# Side-chain changes in a minibinder against a bacterial antibiotic biosynthesis monooxygenase

The target, a bacterial antibiotic biosynthesis monooxygenase, has the sequence: MVARVWHGWTTLANADAYERLLREEVFPEIAAKGVAGYRGIYLLRRPPGTAEVEFVTVMWFDTWDAVRQFAGEDYERAYVPPKAQALLARYDTRSQHYEVRERLAY

The starting design is a 93-residue minibinder: SEDEQLKNFVRFFAESYGFPKRVEKFAFKYLRKNFDKMNDKEMDKLIKKAKKMIKDLSKKERKRAKKGLRILKKWFKKFKKRILEQRRRRAQQ

Predicted starting complex, target first:
């Protein structure tokens, strides 16, 4: 199993609009790709500290082939559509990928 | 498999918008059974039936689930197109 991790930050004013864009357009679009071996996504939102709101997405895939089917051969290149770019203050241009070595559920 | 891809597609909306398990299963079975003929009319029939199945939810939960059904309808067309493209590529091998 492979985890694909991405970070993005909005202003306080844009945070809710960005989260809505993800739920209503970005995540449905990803689901609609129908990538075999794509298993899901977590959206993490860090509680506000100062002027920015941090978001993390964690996608998981069964195999590296599923990651490449999703992201292409340059699979680290992040997908950030123009509507998301308009709401983000800053973001990862490249996603980090990790092989899952252990998963314990209690 | 196409069943697994469709199941995962429906599950995203169920988890994101709070579909009860009975609605998730119904939507999956309806879309699987009618996949080739699915259009806006068939999708509206699915949504109408699903709305009856969520009457026991709170007002807030029903509103959220109804929104999820509308967004599922919007994105199902792209999902179907991609599945049909996969079928075509396999037929060429």
């Amino acid at each position: 199993m492979v985890a694909r991790v991405w970070h993005g930050w909005t202003t306080l004013a844009n945070a809710d609009a960005y989260e809505r864009l993800l739920r209503e357009e970005v995540f449905p679009e990803i689901a609609a790709k129908g990538v075999a071996g794509y298993r899901g996504i977590y959206l993490l939102r860090r509680p506000p500290g100062t002027a920015e709101v941090e978001f993390v997405t964690v996608m998981w895939f069964d195999t590296w082939d599923a990651v490449r089917q999703f992201a292409g051969e340059d699979y680290e290149r992040a997908y950030v559509p123009p509507k998301a770019q308009a709401l983000l203050a800053r973001y990862d241009t490249r996603s980090q990928h990790y092989e899952v070595r252990e998963r314990l559920a209690y | 498999s196409e069943d697994e891809q469709l199941k995962n597609f429906v599950r995203f909306f169920a988890e994101s918008y709070g579909f009860p398990k009975r609605v998730e299963k119904f939507a999956f079975k309806y879309l699987r059974k009618n996949f080739d003929k699915m259009n806006d009319k068939e999708m509206d029939k699915l949504i109408k039936k699903a709305k009856k199945m969520i009457k026991d939810l709170s007002k807030k939960e029903r509103k959220r689930a109804k929104k999820g059904l509308r967004i599922l309808k919007k994105w199902f067309k792209k999902f179907k197109k991609r599945i049909l493209e996969q079928r075509r590529r396999r037929a060429q091998q």

The site centres on a helical stretch of the target, from R23 to K33, and the following loop, from G34 to Y38. Within it, F27, P28, A31 and A32 offer a nonpolar surface among the acidic side chains of E24, E25 and E29.

The binder meets this site with helices 1 and 4. Its F9, F12 and F13 on the former, and I71, W75 and F79 on the latter, cover the nonpolar surface, while polar residues add salt bridges and hydrogen bonds to the target's backbone. Nothing here is measured in a laboratory: the structures are computed, and each effect is judged from the predicted interface.

## 1. E4D

The change E4D, in binder helix 1, leaves predicted binding about the same. E4 forms a salt bridge with target R39, whereas aspartate, equally charged but a methylene shorter, finds no lasting partner. The bridge appears dispensable, and the starting design remains the running best.

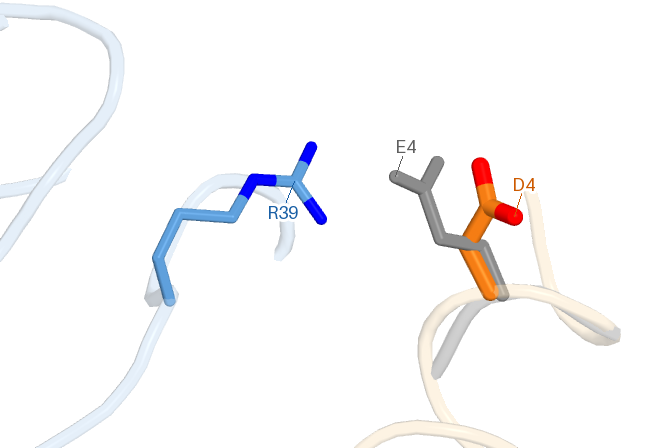
E4D is shown beside target R39, with the old side chain in gray, the new one in orange and the target in blue. Each close-up shows one of several predicted models, with close polar atoms joined by dashes; some don't hold up in repeat predictions, and the text doesn't count them.

## 2. F12M

F12M, also in helix 1, is predicted to be harmless. The phenylalanine lies against target F27, P28 and A31, while the flexible methionine touches A31 and Y38. Binder R64 also comes near the like charge of target R23. The rearrangement brings no net benefit and is not kept.

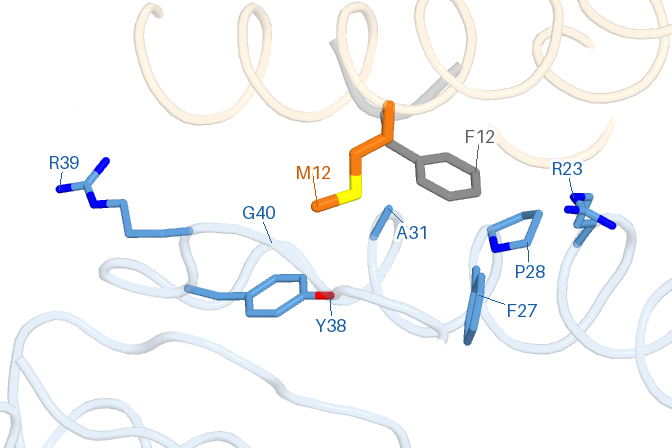
F12M is shown with target R23, F27, P28, A31, Y38, R39 and G40.

## 3. N8F

With N8F, the predicted effect is neutral. In helix 1, N8 only grazes target Y38 and R39. The larger phenylalanine rests against R39, but binder E4 loses its salt bridge to that residue. The gain and loss may cancel, or both may matter little, and N8 stays.

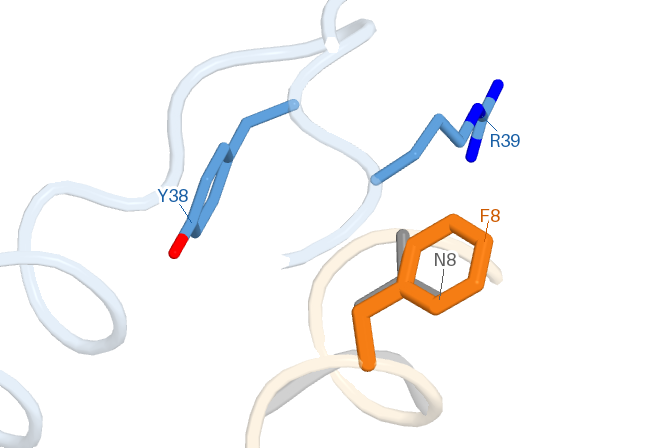
N8F is shown next to target Y38 and R39.

## 4. R82N

R82N, in helix 4, gives a far better predicted binder. The arginine hydrogen-bonds to the backbone of target E29 and A32 and lies against A32 and K33. Asparagine keeps only the bond to A32 and the contact with K33, while binder Q5 newly meets target A36 and binder K78 meets target A32.

A plausible reading is that a short amide satisfies the backbone at the end of the target helix while letting other binder residues settle closer. This design becomes the running best.

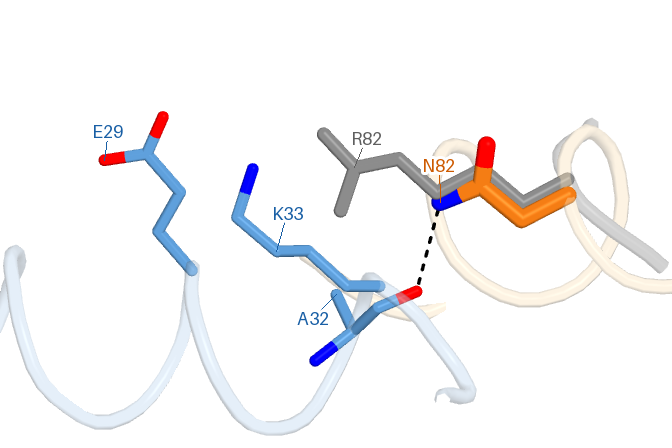
R82N is shown with target E29, A32 and K33.

## 5. W75H

Adding W75H makes no appreciable difference to predicted binding. The tryptophan, in helix 4, covers target P28, E29 and A32. Histidine keeps P28 and E29, and binder N82 gains a hydrogen bond to the backbone of target K33. The full indole ring seems unnecessary, although the change is not carried forward.

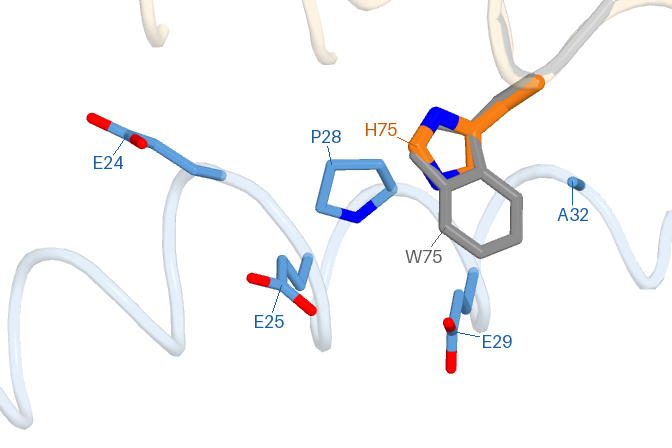
W75H is shown among target E24, E25, P28, E29 and A32.

## 6. N82W

Predicted binding is much weaker with N82W. Tryptophan still touches target K33, but its backbone hydrogen bond goes to K33 instead of A32. Binder W75 and K78 lose target A32, and binder Q5 loses target A36, although W75 gains a bond to the backbone of target E24.

The contacts that arrived with asparagine thus disappear. Since arginine and tryptophan both fare far worse, position 82 probably has little room for bulk, and N82 is retained.

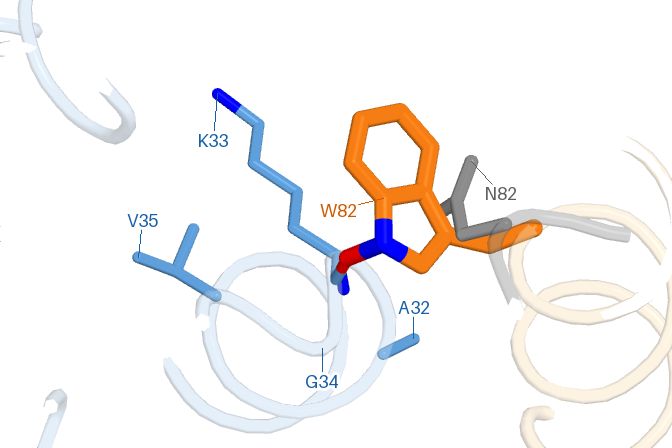
N82W is shown with target A32, K33, G34 and V35.

## 7. S16Y/W75M

The pair S16Y/W75M is predicted to be harmless. In helix 1, S16 brushes target R23, and tyrosine makes no persistent contact in its place. Methionine at binder position 75 preserves the contacts with target P28, E29 and A32, and binder K78 gains a salt bridge to E29. A nonaromatic side chain can apparently cover this surface, but the running best is unchanged.

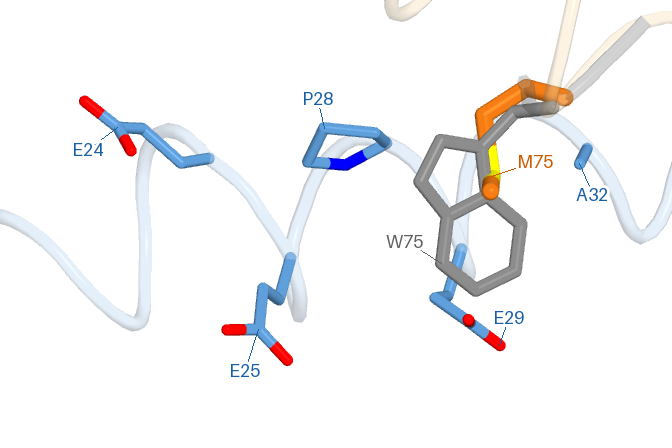
W75M is shown among target E24, E25, P28, E29 and A32.

## 8. E4Q/Q5N

E4Q/Q5N yields neither a better nor a poorer predicted binder. Binder position 4 stays at the fringe of target R39 with or without its charge. At position 5, the shorter amide keeps the hydrogen bond to the backbone of target G34 and leans on G34 instead of A36. The interactions remain similar, and neither change is kept.

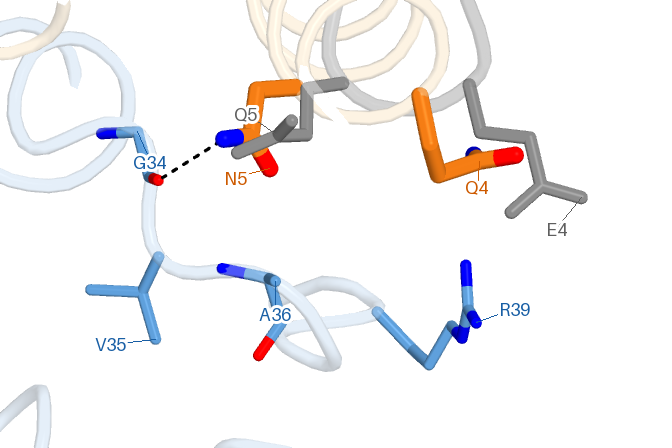
E4Q and Q5N are shown with target G34, V35, A36 and R39.

## 9. E4D/F79L

For E4D/F79L, the predicted effect is negative. Binder position 4 again only skims target R39. In helix 4, F79 covers target A32 and G34, whereas leucine keeps only A32, with which it also forms a hydrogen bond between backbones. Binder N82 gains a bond to the backbone of target K33, and binder Q5 loses target A36.

Because E4D was neutral in the starting design, losing the ring over the target loop is the likelier cause, though F79L is not tested alone. The pair is set aside.

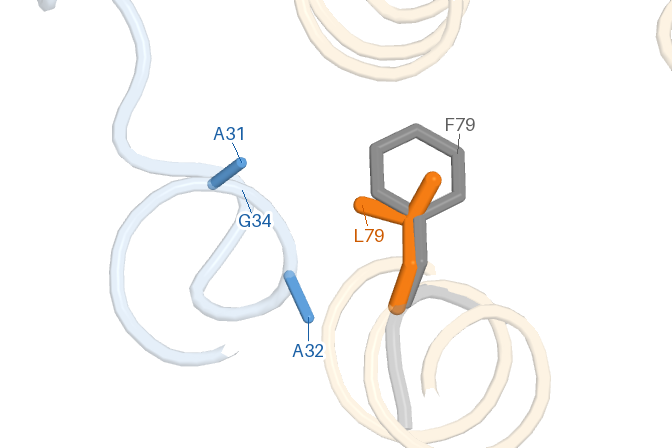
F79L is shown with target A31, A32 and G34.

## 10. F12V

Predicted binding holds level with F12V. Valine retains target A31 but does not reach F27 or P28, both of which the phenylalanine touches. Binder position 12 therefore seems to contribute less than its contacts suggest. The running best keeps F12.

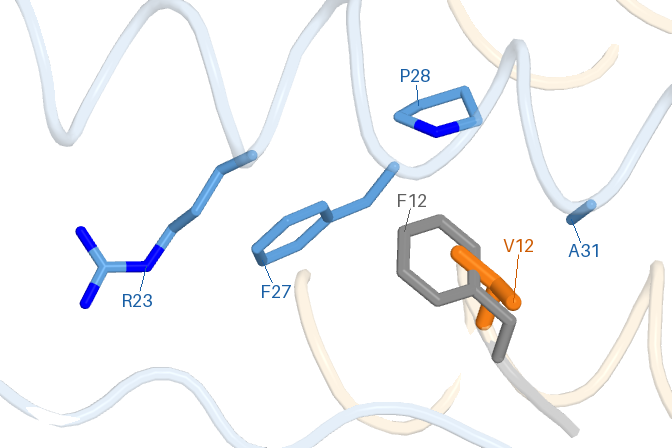
F12V is shown with target R23, F27, P28 and A31.

## 11. Q5E

Q5E is predicted to be helpful. The glutamine hydrogen-bonds to the backbone of target G34 and touches A36. Glutamate, similar in shape but lacking the amide donor, gives up that bond and lies against both G34 and A36. In helix 4, binder Q86 gains a bond to the backbone of target K33.

A closer fit around the loop may be responsible, although the contacts show no specific role for the new charge. Q5E joins R82N in the running best.

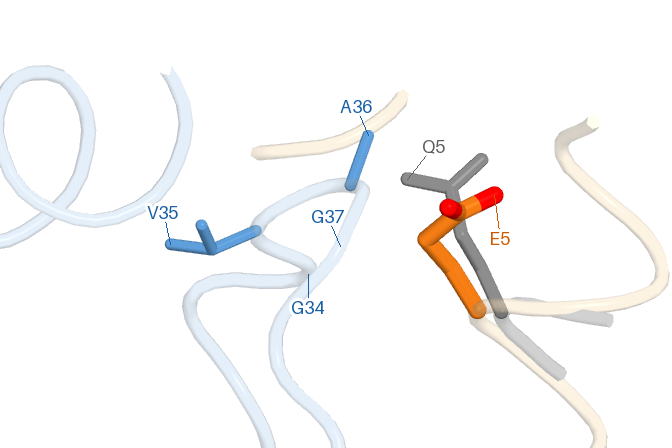
Q5E is shown beside target G34, V35, A36 and G37.

## 12. F9Y

F9Y produces a far poorer predicted binder and is not kept. F9, in helix 1, sits against target A31 and A32. With tyrosine the binder cannot be placed reliably on the target, so there are no new contacts to interpret. One possibility is that the snug, nonpolar alanine surface cannot accommodate an added hydroxyl group.

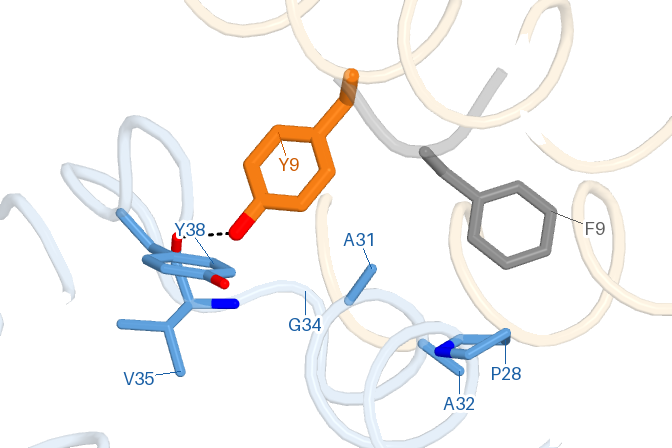
F9Y is shown with target P28, A31, A32, G34, V35 and Y38.

## 13. E4D

Made alone on the Q5E/R82N background, E4D has a neutral predicted effect. Binder E4 forms its salt bridge with target R39 in this running best, and aspartate reduces that to a glancing contact. As in design 1, the bridge seems to matter little, and E4 remains.

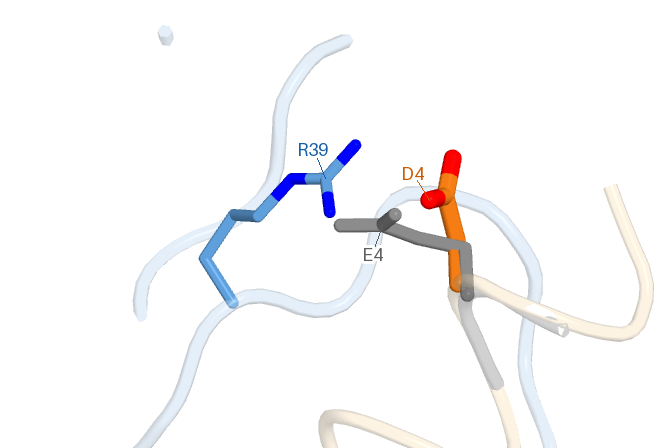
E4D is shown next to target R39.

## 14. F9W/Y17V

With F9W/Y17V, predicted binding is much weaker. Tryptophan keeps target A31 but loses A32, and valine cannot make the hydrogen bond from binder Y17 to the backbone of target R23. Elsewhere in helix 1, F12 gains target Y38, R39 and G40, while E4 loses its salt bridge and E5 leaves target G34 and A36.

The pattern suggests that helix 1 is displaced. An oversized ring at position 9 would agree with design 12, but the two changes cannot be separated, and neither is kept.

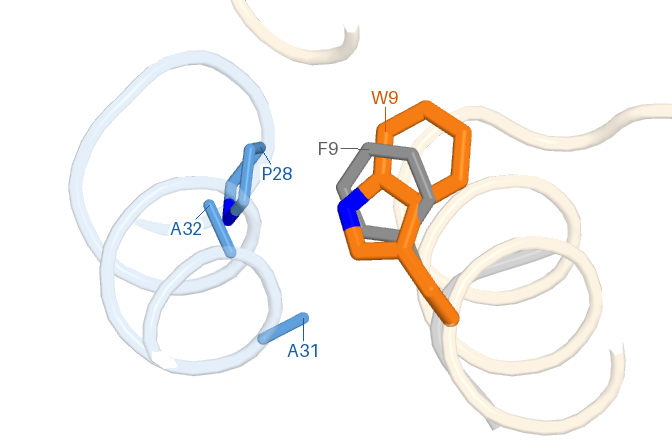
F9W is shown with target P28, A31 and A32.

## 15. E4D/Q86F

E4D/Q86F is predicted to be harmless. Aspartate again gives up the salt bridge with target R39. Binder Q86 hydrogen-bonds to the backbone of target K33 and G34, whereas phenylalanine has no stable contact. The contacts do not explain why these losses cost nothing, which cautions against crediting Q86 for design 11. The running best stands.

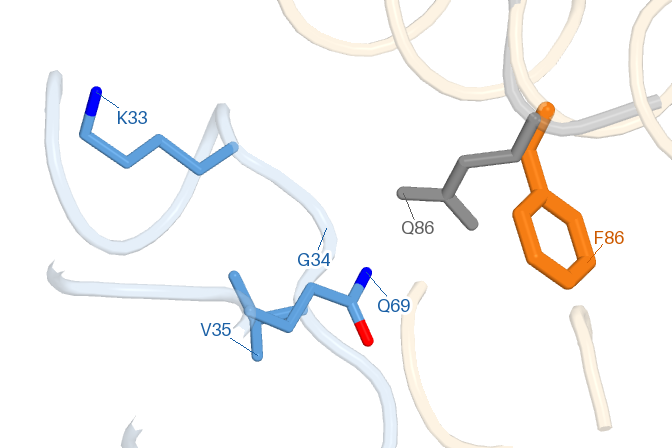
Q86F is shown with target K33, G34, V35 and Q69.

## 16. F12M/W75F

Predicted binding is stronger with F12M/W75F. Each new side chain keeps its predecessor's partners: target F27, P28 and A31 for M12, and target E25, P28, E29 and A32 for F75. Binder K78 gains a salt bridge with target E29.

That bridge also appeared in design 7 without benefit, so a better fit of the slimmer side chains around target P28 may matter more. F12M was neutral on an earlier background and W75F is not tested alone, so the gain belongs to the pair. Both enter the running best.

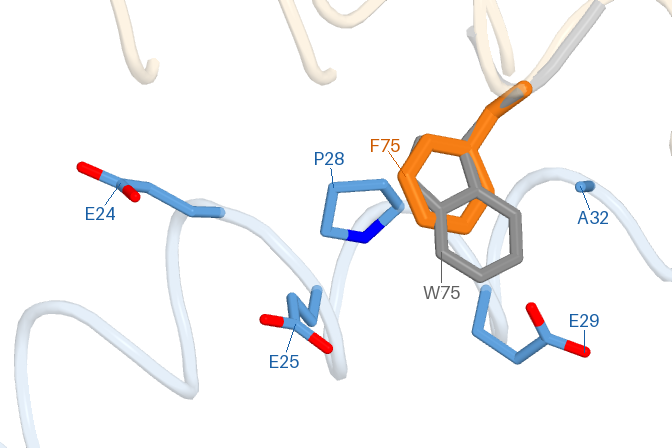
W75F is shown among target E24, E25, P28, E29 and A32.

## 17. Y17Q/Q86M

Y17Q/Q86M is predicted to be harmful. Glutamine at binder position 17 keeps the bond to the backbone of target R23, but methionine at 86 loses the bonds to target K33 and G34 and only grazes those residues and Q69. Binder E5 loses target G34, binder M12 trades target P28 for Y38, and binder R11 gains a bond to the backbone of target R39.

Losing the Q86 bonds was tolerated in design 15, so the shifts along helix 1 may contribute. Neither change can be blamed alone, and neither is kept.

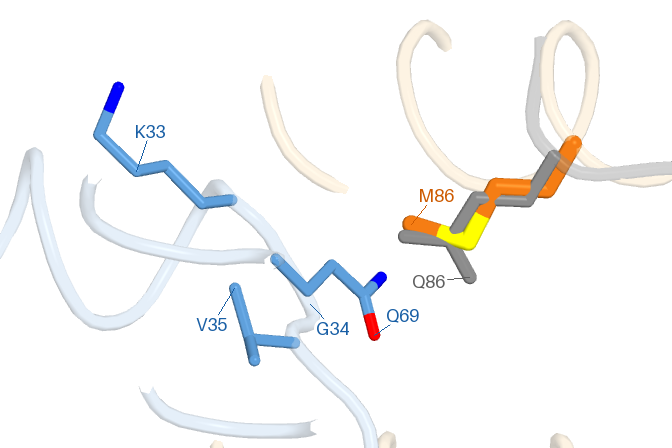
Q86M is shown with target K33, G34, V35 and Q69.

## The final design and what the predictions favor

The best design overall is design 16, which carries Q5E/F12M/W75F/R82N: SEDEELKNFVRMFAESYGFPKRVEKFAFKYLRKNFDKMNDKEMDKLIKKAKKMIKDLSKKERKRAKKGLRILKKFFKKFKKNILEQRRRRAQQ

It is a far better predicted binder than the starting design, and its interface is modelled with confidence.

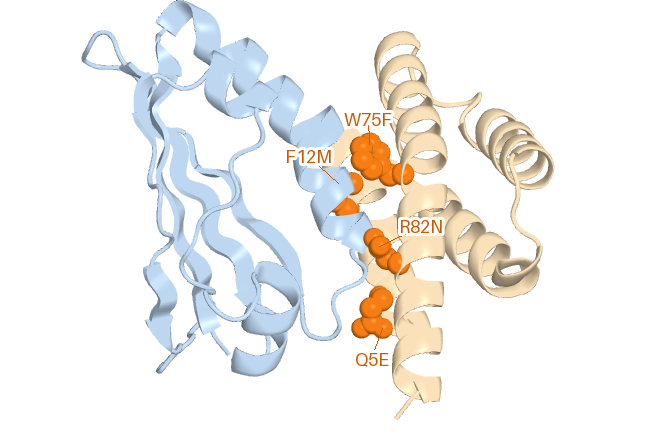
The final complex is shown with the target in pale blue, the binder in pale orange and the side chains that differ from the start as orange spheres.

The predictions favor a hydrophobic binder face over target F27, P28, A31 and A32. Phenylalanine is preferred at binder position 9 and probably at 79. Positions 12 and 75 tolerate smaller side chains, with methionine and phenylalanine the best pairing tried. Binder F13 and I71 also cover target P28, and binder K67 pairs with target E24, but their importance is untested.

Where the target helix gives way to its loop, the predictions favor a compact hydrogen-bonding residue, asparagine, at binder position 82, and glutamate at position 5. Binder N8, Y17 and Q86 bond to the target backbone. Of these, N8 and Q86 can be replaced without predicted cost in some designs, whereas Y17 is changed only in pairs that fare worse. The salt bridge from binder position 4 appears optional.

The predictions disfavor long or bulky side chains at binder position 82 and tyrosine at 9. On the less direct evidence of paired changes, they also disfavor tryptophan at 9 and leucine at 79.